# Reading a nanobody interface with a MaoC dehydratase-like protein

The starting design is a nanobody that lies across a helical surface of a MaoC dehydratase-like protein from Paracoccus and reaches a neighbouring strand.

Target: MMADRQNGTGWSFGPVSGPEMAQWCALLRDDNAIHLRREAAEAAGFGPRRVNPGPANLAYVISAAMAAHPQAEFAEIAAFFAGNVFEGDRLAVALTPGPGGTLYAEGRAAPVLQVQFTFKEHD

Starting binder: QLQLVESGGGLVQAGGSMRLSCAASGTFSIILVGWHRQAPGKQRELVAKIIRDDTNLDDSVKGRFTISRDNTKNTVYLQMNSLKVEDTAVYYCAALIWDGRARYYWGQGTQVTVSS

Computed backbone of the complex, before any changes:
Amino acid sequence: MMADRQNGTGWSFGPVSGPEMAQWCALLRDDNAIHLRREAAEAAGFGPRRVNPGPANLAYVISAAMAAHPQAEFAEIAAFFAGNVFEGDRLAVALTPGPGGTLYAEGRAAPVLQVQFTFKEHD
Amino acid sequence: QLQLVESGGGLVQAGGSMRLSCAASGTFSIILVGWHRQAPGKQRELVAKIIRDDTNLDDSVKGRFTISRDNTKNTVYLQMNSLKVEDTAVYYCAALIWDGRARYYWGQGTQVTVSS
Repeated sequence: MMADRQNGTGWSFGPVSGPEMAQWCALLRDDNAIHLRREAAEAAGFGPRRVNPGPANLAYVISAAMAAHPQAEFAEIAAFFAGNVFEGDRLAVALTPGPGGTLYAEGRAAPVLQVQFTFKEHD
Repeated sequence: QLQLVESGGGLVQAGGSMRLSCAASGTFSIILVGWHRQAPGKQRELVAKIIRDDTNLDDSVKGRFTISRDNTKNTVYLQMNSLKVEDTAVYYCAALIWDGRARYYWGQGTQVTVSS
């Protein structure tokens, strides 16, 4: 996964890979089979592709936000998980005023994840 | 309550090396860590980050600093080599933590002073 890619209007990530999902699961201590085995994802109603862990999706948005706001001191983060990211998906982050960010999967119009964040005030 | 603890700072001569550590308490998963620094009279700036195993470093420190993690110790490191006087700052780690919801924490900071 390539974080912090910038194309002047947004941030791109992916394609999401099986090895990356497995590394995320190890880090998160998340052994849910829908992230690791395609058969399990299919049996759970998501297939035929494995589902990316939700916290990995959040990391894409925050990574883009950190790159765009290198002097900001992030404080509060609120995440609304609206959909799933699947293996093979290409992703885009659109940063928003307010401040926040929205994650999209290529080929789908509805956001996968919406994030709002605040910055710590300076003393 | 979760805390991030930076360690490893201090005084070093220019050209020297120093390793900073950022350790999270508890059983929470660290998704992302950023190392920031703030020099006297300047704004705080991001100098390195690590997401899972993907690293990104600011141009001013590329080739000199390395960021890494040890998941068995829930710790992230900033290895600083070929230090310059302009690297003098308070260094802060900040982390995105997942425990069923997203939380963003800052460490207390550790002073790094590079003498000529």

All structures and changes in binding here come from prediction, not measurement. Numbering is sequential along each chain and follows no antibody scheme.

The binder's CDR1 and CDR2 cover target residues including W24, L28, S63 and M66, while CDR3 reaches P55, L58, F74 and I77. The framework also takes part: binder L46 rests on target P70, and binder R44 forms a salt bridge with target E73.

Every substitution is in the binder. Each variant is built on, and compared with, the incumbent, the best design so far.

## 1. K49F

In CDR2, K49 hydrogen-bonds to target S63 and lies against M66. The predicted binding call for K49F is no change. The ring touches both residues without the hydrogen bonds, so nonpolar contact may offset their loss. K49 stays.

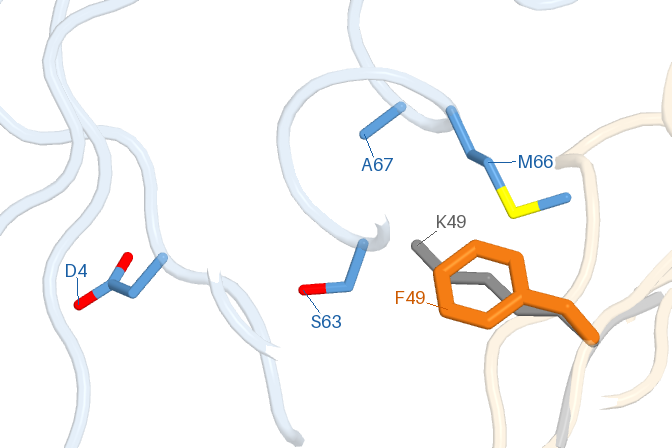
K49F beside target S63 and M66, with the old side chain gray, the new one orange and target residues blue. Throughout, dashed lines are the polar contacts of just the one model drawn; only those that persist from model to model count as bonds in the text.

## 2. I31M/I51Y/Y104W

I31 in CDR1 touches target W24, L28 and P55; I51 in CDR2 meets W24 and A59; Y104 in CDR3 covers F74 and I77. The computed verdict is strongly destabilizing for binding. No reliable pose emerges. The longer or bulkier side chains may crowd the interface, but none can be singled out.

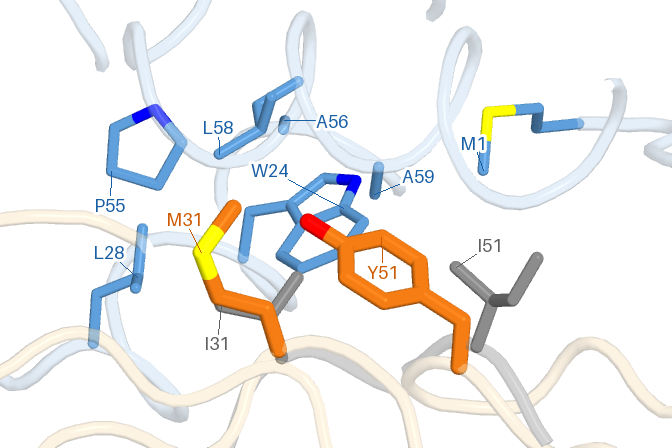
I51Y and I31M laid onto the earlier pose, near target W24, L28, P55 and A59.

## 3. Y104I

Y104 lies against target F74 and I77, where a loop leads into a strand. Y104I is predicted to make a tighter binder and is carried forward. Isoleucine keeps both partners, while binder A102 gains target L58 and binder R52 loses L27. A compact, branched side chain probably fits this nonpolar patch better than a ring.

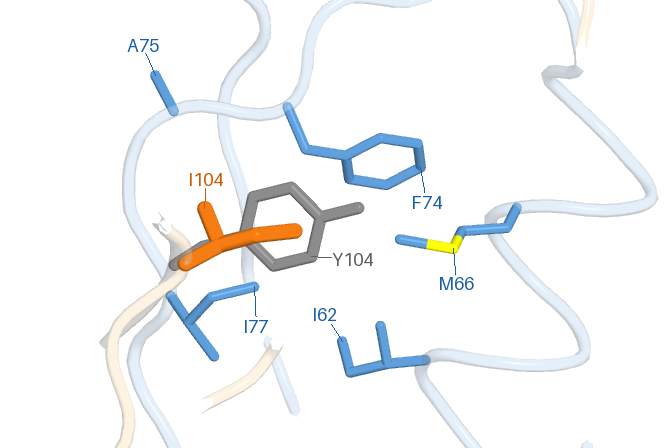
Y104I beside target F74, A75 and I77.

## 4. I30Y

I30 in CDR1 only grazes target L27. With I30Y, the modelled hold on the target is looser. Tyrosine is equally peripheral, but binder T27 loses a backbone hydrogen bond to target R29, and binder W98 leaves L58 and F81. The cost may therefore be indirect.

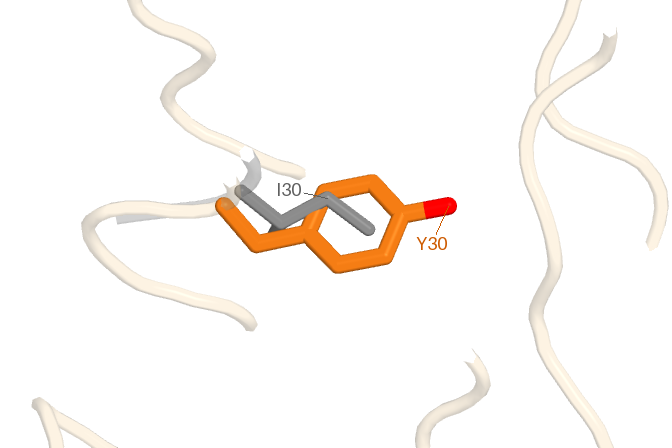
I30Y, with no target residue close enough to draw.

## 5. F28V/S29V/L32F

In CDR1, F28 brushes target R29; S29 touches L28 and hydrogen-bonds to R29 and the L27 backbone; L32 contacts I62, S63 and M66. This variant is a stronger predicted hit and becomes the incumbent.

The pose shifts. V29 settles against target L27 and L28, F32 keeps only M66, and V28 remains marginal, while framework H36 and R44 press against target E73. Valine meeting leucines is a plausible benefit, though this variant alone cannot assign credit.

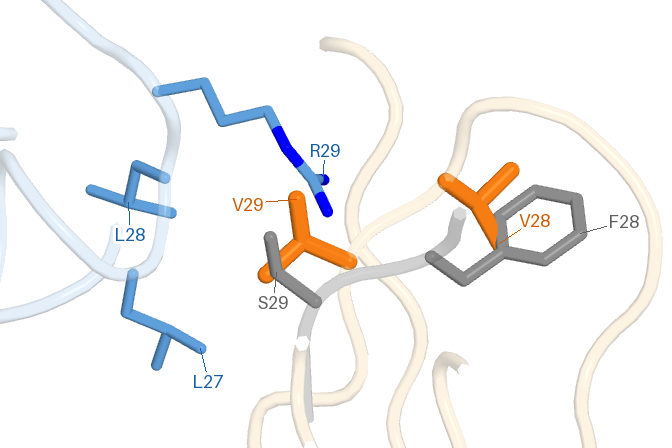
S29V and F28V beside target L27, L28 and R29.

## 6. D54I/L96Y/W98M

D54 in CDR2 hydrogen-bonds to the backbone of target M1. In CDR3, L96 touches target L58 and I77, and W98 touches P55 and F81. Predicted binding deteriorates sharply.

In a shifted pose, I54 contacts M1 without the bond, Y96 hydrogen-bonds to the P55 backbone, and M98 finds no steady partner. Losing tryptophan's broad surface may contribute.

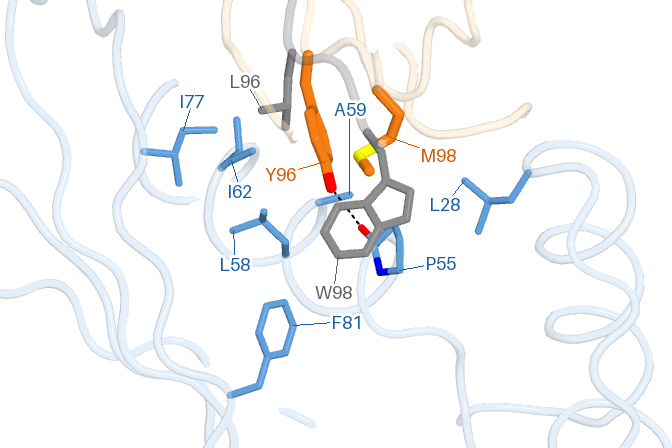
L96Y and W98M among target P55, L58, I77 and F81.

## 7. V29I/I51K/R52Y

V29 rests on target L27 and L28, and I51 on S63. R52 in CDR2 lies along target Q23, W24 and L27, hydrogen-bonding to Q23. The predicted call is a large loss.

I29 adds target R29, Y52 drops the hydrogen bond, and K51 meets W24 and A59. A charge in that nonpolar spot is one possible cost.

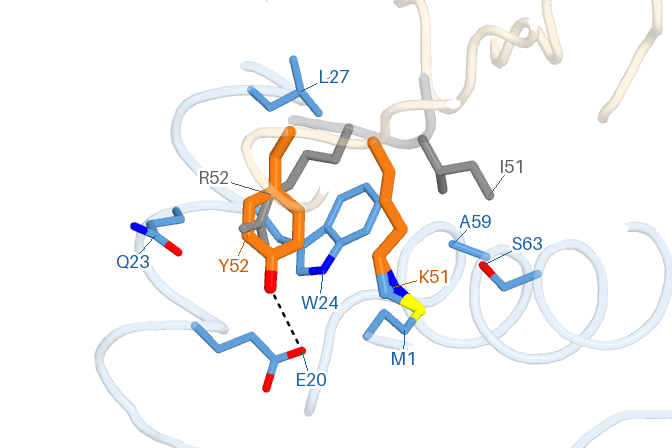
R52Y and I51K near target Q23, W24, L27 and A59.

## 8. I30P/I51V/I104L

I30 skims target L27, I51 touches S63, and I104 spans F74 through I77. Together the substitutions are computed to be strongly destabilizing for binding. The binder cannot be placed with confidence. Proline might distort CDR1, but there are no dependable contacts to support this.

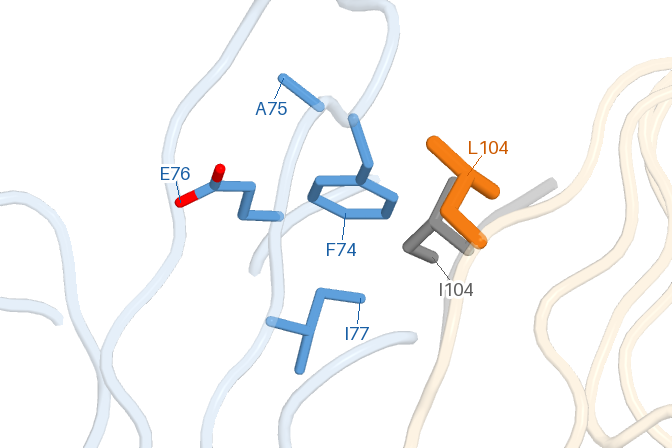
I104L beside target F74, A75, E76 and I77.

## 9. F32V/R52K/D54M

F32 touches target M66, while R52 and D54 hydrogen-bond to target Q23 and the M1 backbone respectively. The expected hold is looser. K52 preserves arginine's contacts and V32 adds target A59, but M54 merely brushes Y60. The lost backbone bond or the accompanying pose shift could be responsible.

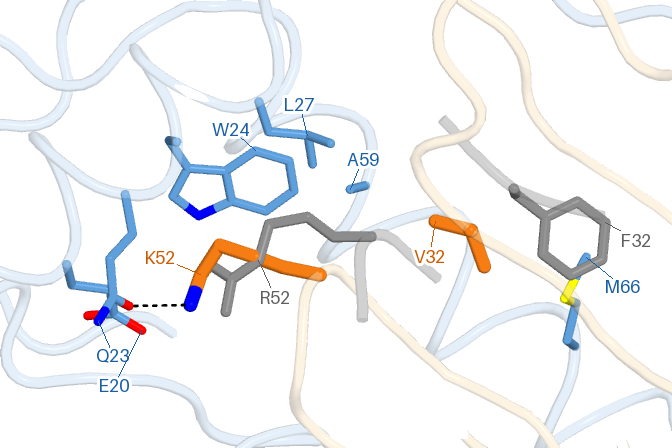
R52K and F32V near target Q23, W24, A59 and M66.

## 10. I104F

I104 runs along target F74, A75, E76 and I77. The binder with I104F is a weaker predicted hit than the incumbent. Phenylalanine loses E76, and binder H36 leaves target E73. Since tyrosine also trails isoleucine, the drawback seems to be the ring itself and not tyrosine's hydroxyl.

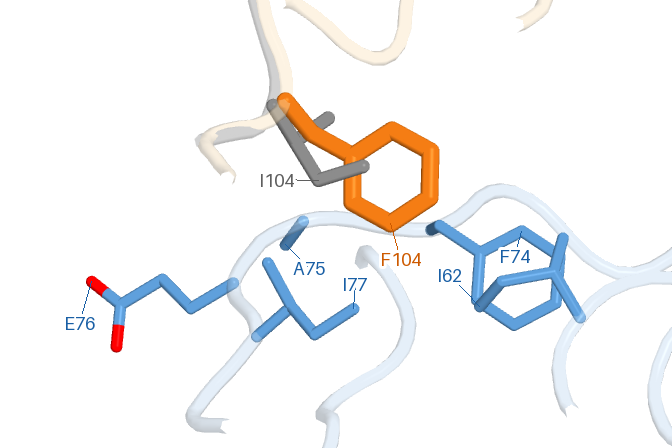
I104F beside target F74 through I77.

## 11. V29S

V29 sits against target L27 and L28. V29S is predicted to make a much looser binder. Serine hydrogen-bonds to both backbones but no longer packs against L27. This reversal isolates one substitution from variant 5, and suggests that covering the leucines is worth more than hydrogen bonds that water could also supply.

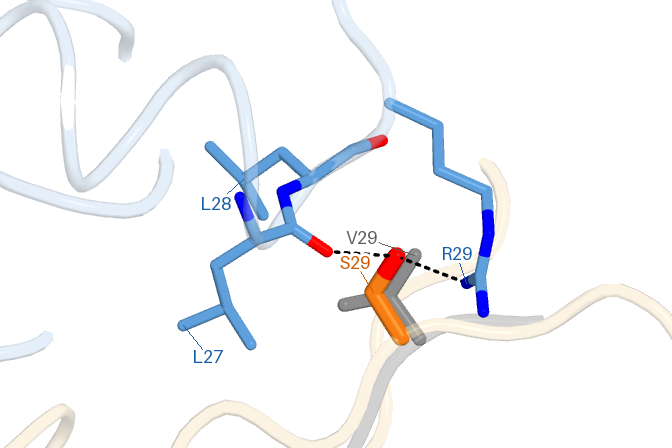
V29S beside target L27, L28 and R29.

## 12. V28Y/V29I/F32N

V28 scarcely reaches target R29, V29 contacts L27 and L28, and F32 contacts M66. Modelled binding deteriorates greatly, and no trustworthy pose results. Polar asparagine may suit the methionine surface poorly, though its effect is not isolated.

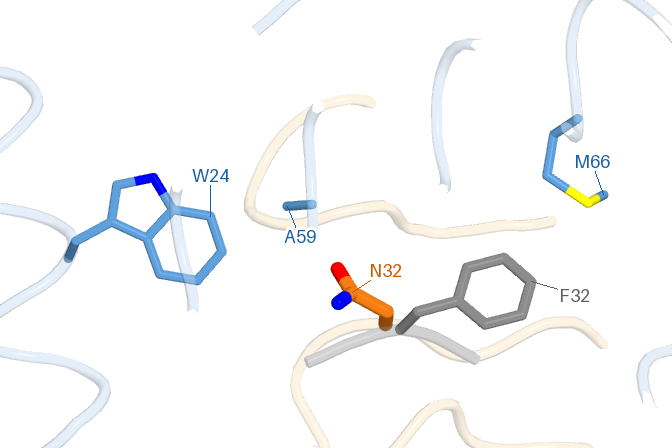
F32N laid onto the earlier pose, near target W24, A59 and M66.

## 13. R52W/L96R/I104L

R52 engages target Q23, W24 and L27; L96 touches L58 and I77; I104 follows F74 through I77. The computed call is a large loss. The pose is uncertain, so any explanation is tentative, but arginine at 96 would bring a charge into hydrophobic surroundings.

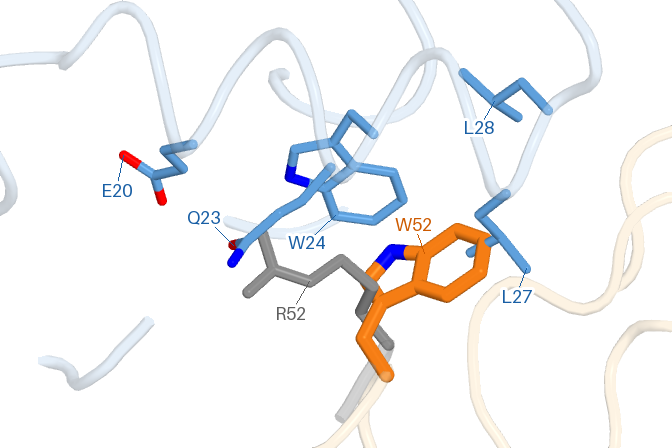
R52W laid onto the earlier pose, near target Q23, W24 and L27.

## 14. I31L

In the incumbent, I31 leans on target W24. The predicted verdict on I31L is strongly destabilizing for binding. Leucine keeps W24 and adds P55, yet the binder shifts, and its H36 and R44 lose their packing against target E73. Moving a side-chain branch may be enough to upset the fit among these neighbours.

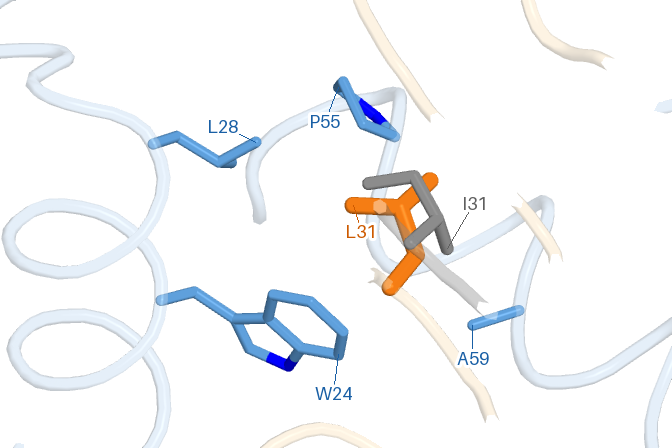
I31L beside target W24, L28 and P55.

## 15. A102M

A102 in CDR3 makes only glancing contact with target L58 and I77. With A102M, the modelled hold is far looser. Methionine reaches target P55, L58 and I62, but the pose moves, separating binder V29 from target L28 and binder H36 from E73. The long side chain may act as a wedge.

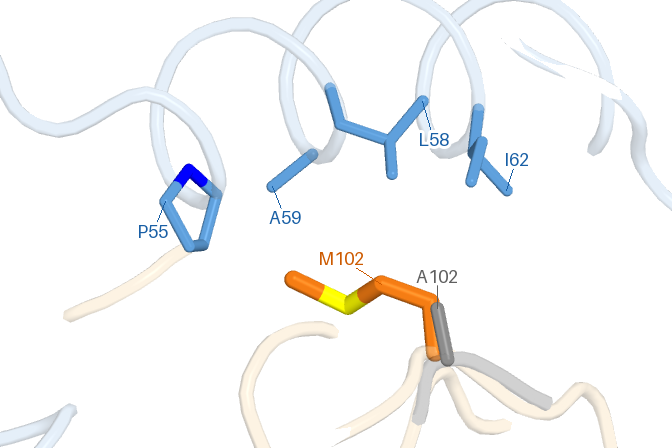
A102M near target P55, L58 and I62, with the old binder laid onto the new pose.

## 16. I31L/F32L/I51L

I31 touches target W24, F32 touches M66, and I51 touches S63. This variant is a stronger predicted hit, and all its substitutions are carried forward.

In a shifted pose, L51 nestles among target F13, W24, A59, Y60 and S63. L31 adds P55, and L32, the starting residue restored, regains I62 and S63. Framework L46 gains a backbone hydrogen bond with target P70.

I31L alone fares badly, so its effect appears to depend on its neighbours. Better filling by L51, relief of bulk at 32, or both could explain the difference.

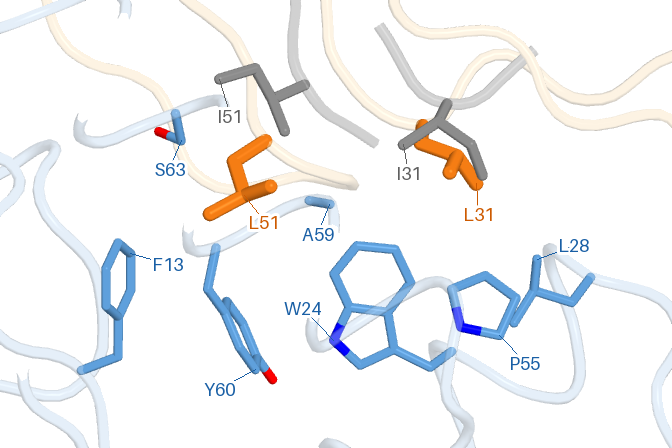
I51L and I31L among target F13, W24, P55, A59 and Y60.

## 17. T55I

T55 in CDR2 has no lasting contact with the target. After T55I, predicted binding remains comparable. Isoleucine finds no partner either, which probably explains the tolerance. Binder K49 loses a salt bridge to target D4 at little apparent cost. T55 stays.

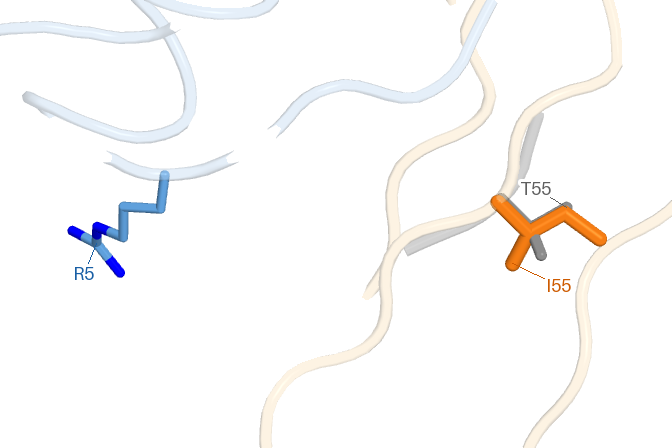
T55I with target R5.

## 18. I104V

I104 now contacts target F74 and I77. I104V is expected to make the binder neither tighter nor looser. Valine keeps only F74, suggesting that a small branched side chain suffices here. The incumbent retains isoleucine.

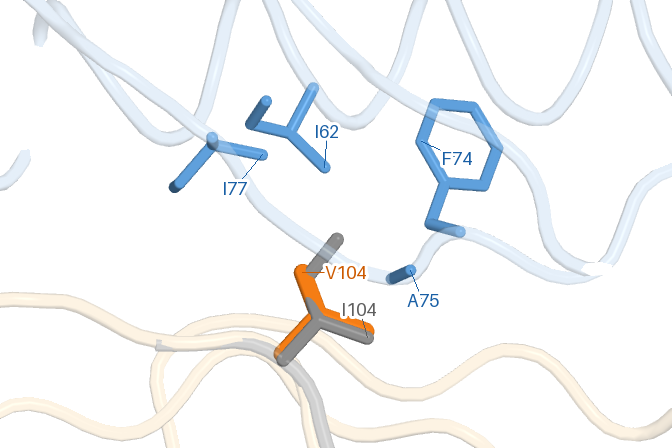
I104V beside target F74 and I77.

## 19. L31G

L31 rests against target W24 and P55. The predicted call for L31G is a large loss. Glycine hardly reaches W24. Removing the side chain probably leaves a gap, and may also make CDR1 more flexible.

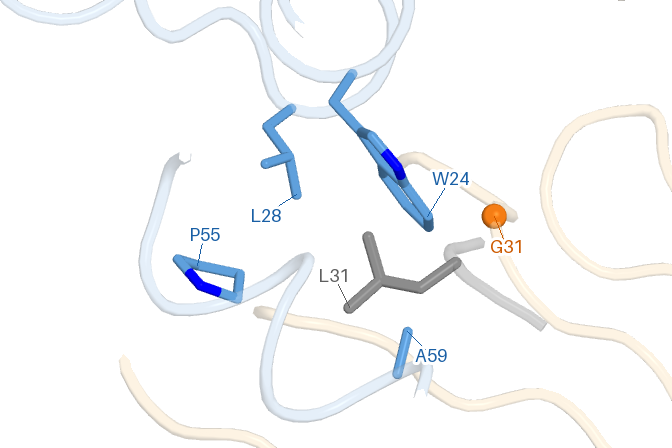
L31G beside target W24 and P55.

## The resulting design

The overall best is variant 16, with predicted binding far better than the start. Its net substitutions are F28V/S29V/I31L/I51L/Y104I, and its interface is modelled with confidence.

Final binder: QLQLVESGGGLVQAGGSMRLSCAASGTVVILLVGWHRQAPGKQRELVAKILRDDTNLDDSVKGRFTISRDNTKNTVYLQMNSLKVEDTAVYYCAALIWDGRARIYWGQGTQVTVSS

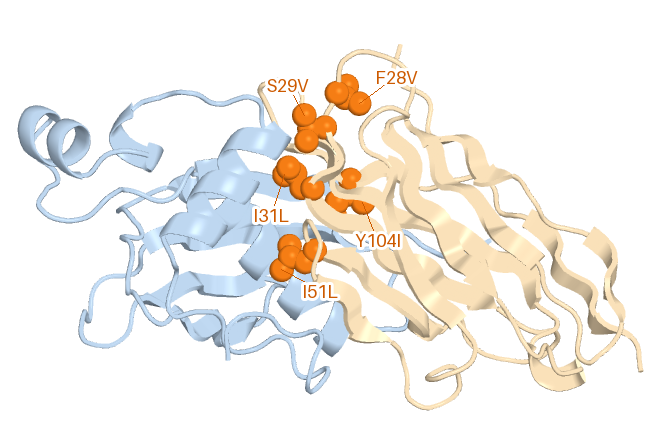
The final complex, with the target pale blue, the binder pale orange and side chains that differ from the start as orange spheres.

## What this target wants

The predictions favor medium-sized aliphatic side chains: binder V29 on target L27 and L28, and isoleucine or valine at 104 against F74. They favor leucines at 31, 32 and 51 as a set, covering the target's helical surface around W24, P55, A59 and M66.

Around this core, the best design retains binder L96 and W98 on nonpolar surface, R52 hydrogen-bonded to target Q23, and framework R44, L46 and W106 on the target loop from P70 to F74. None of these is tested alone.

The predictions disfavor serine at 29, tyrosine at 30, glycine at 31, methionine at 102 and aromatic rings at 104. Charges at 51 and 96 are also suspect, though seen only in combinations. Added contact does not reliably improve predicted binding, so judge each side chain together with its neighbours and the pose they produce.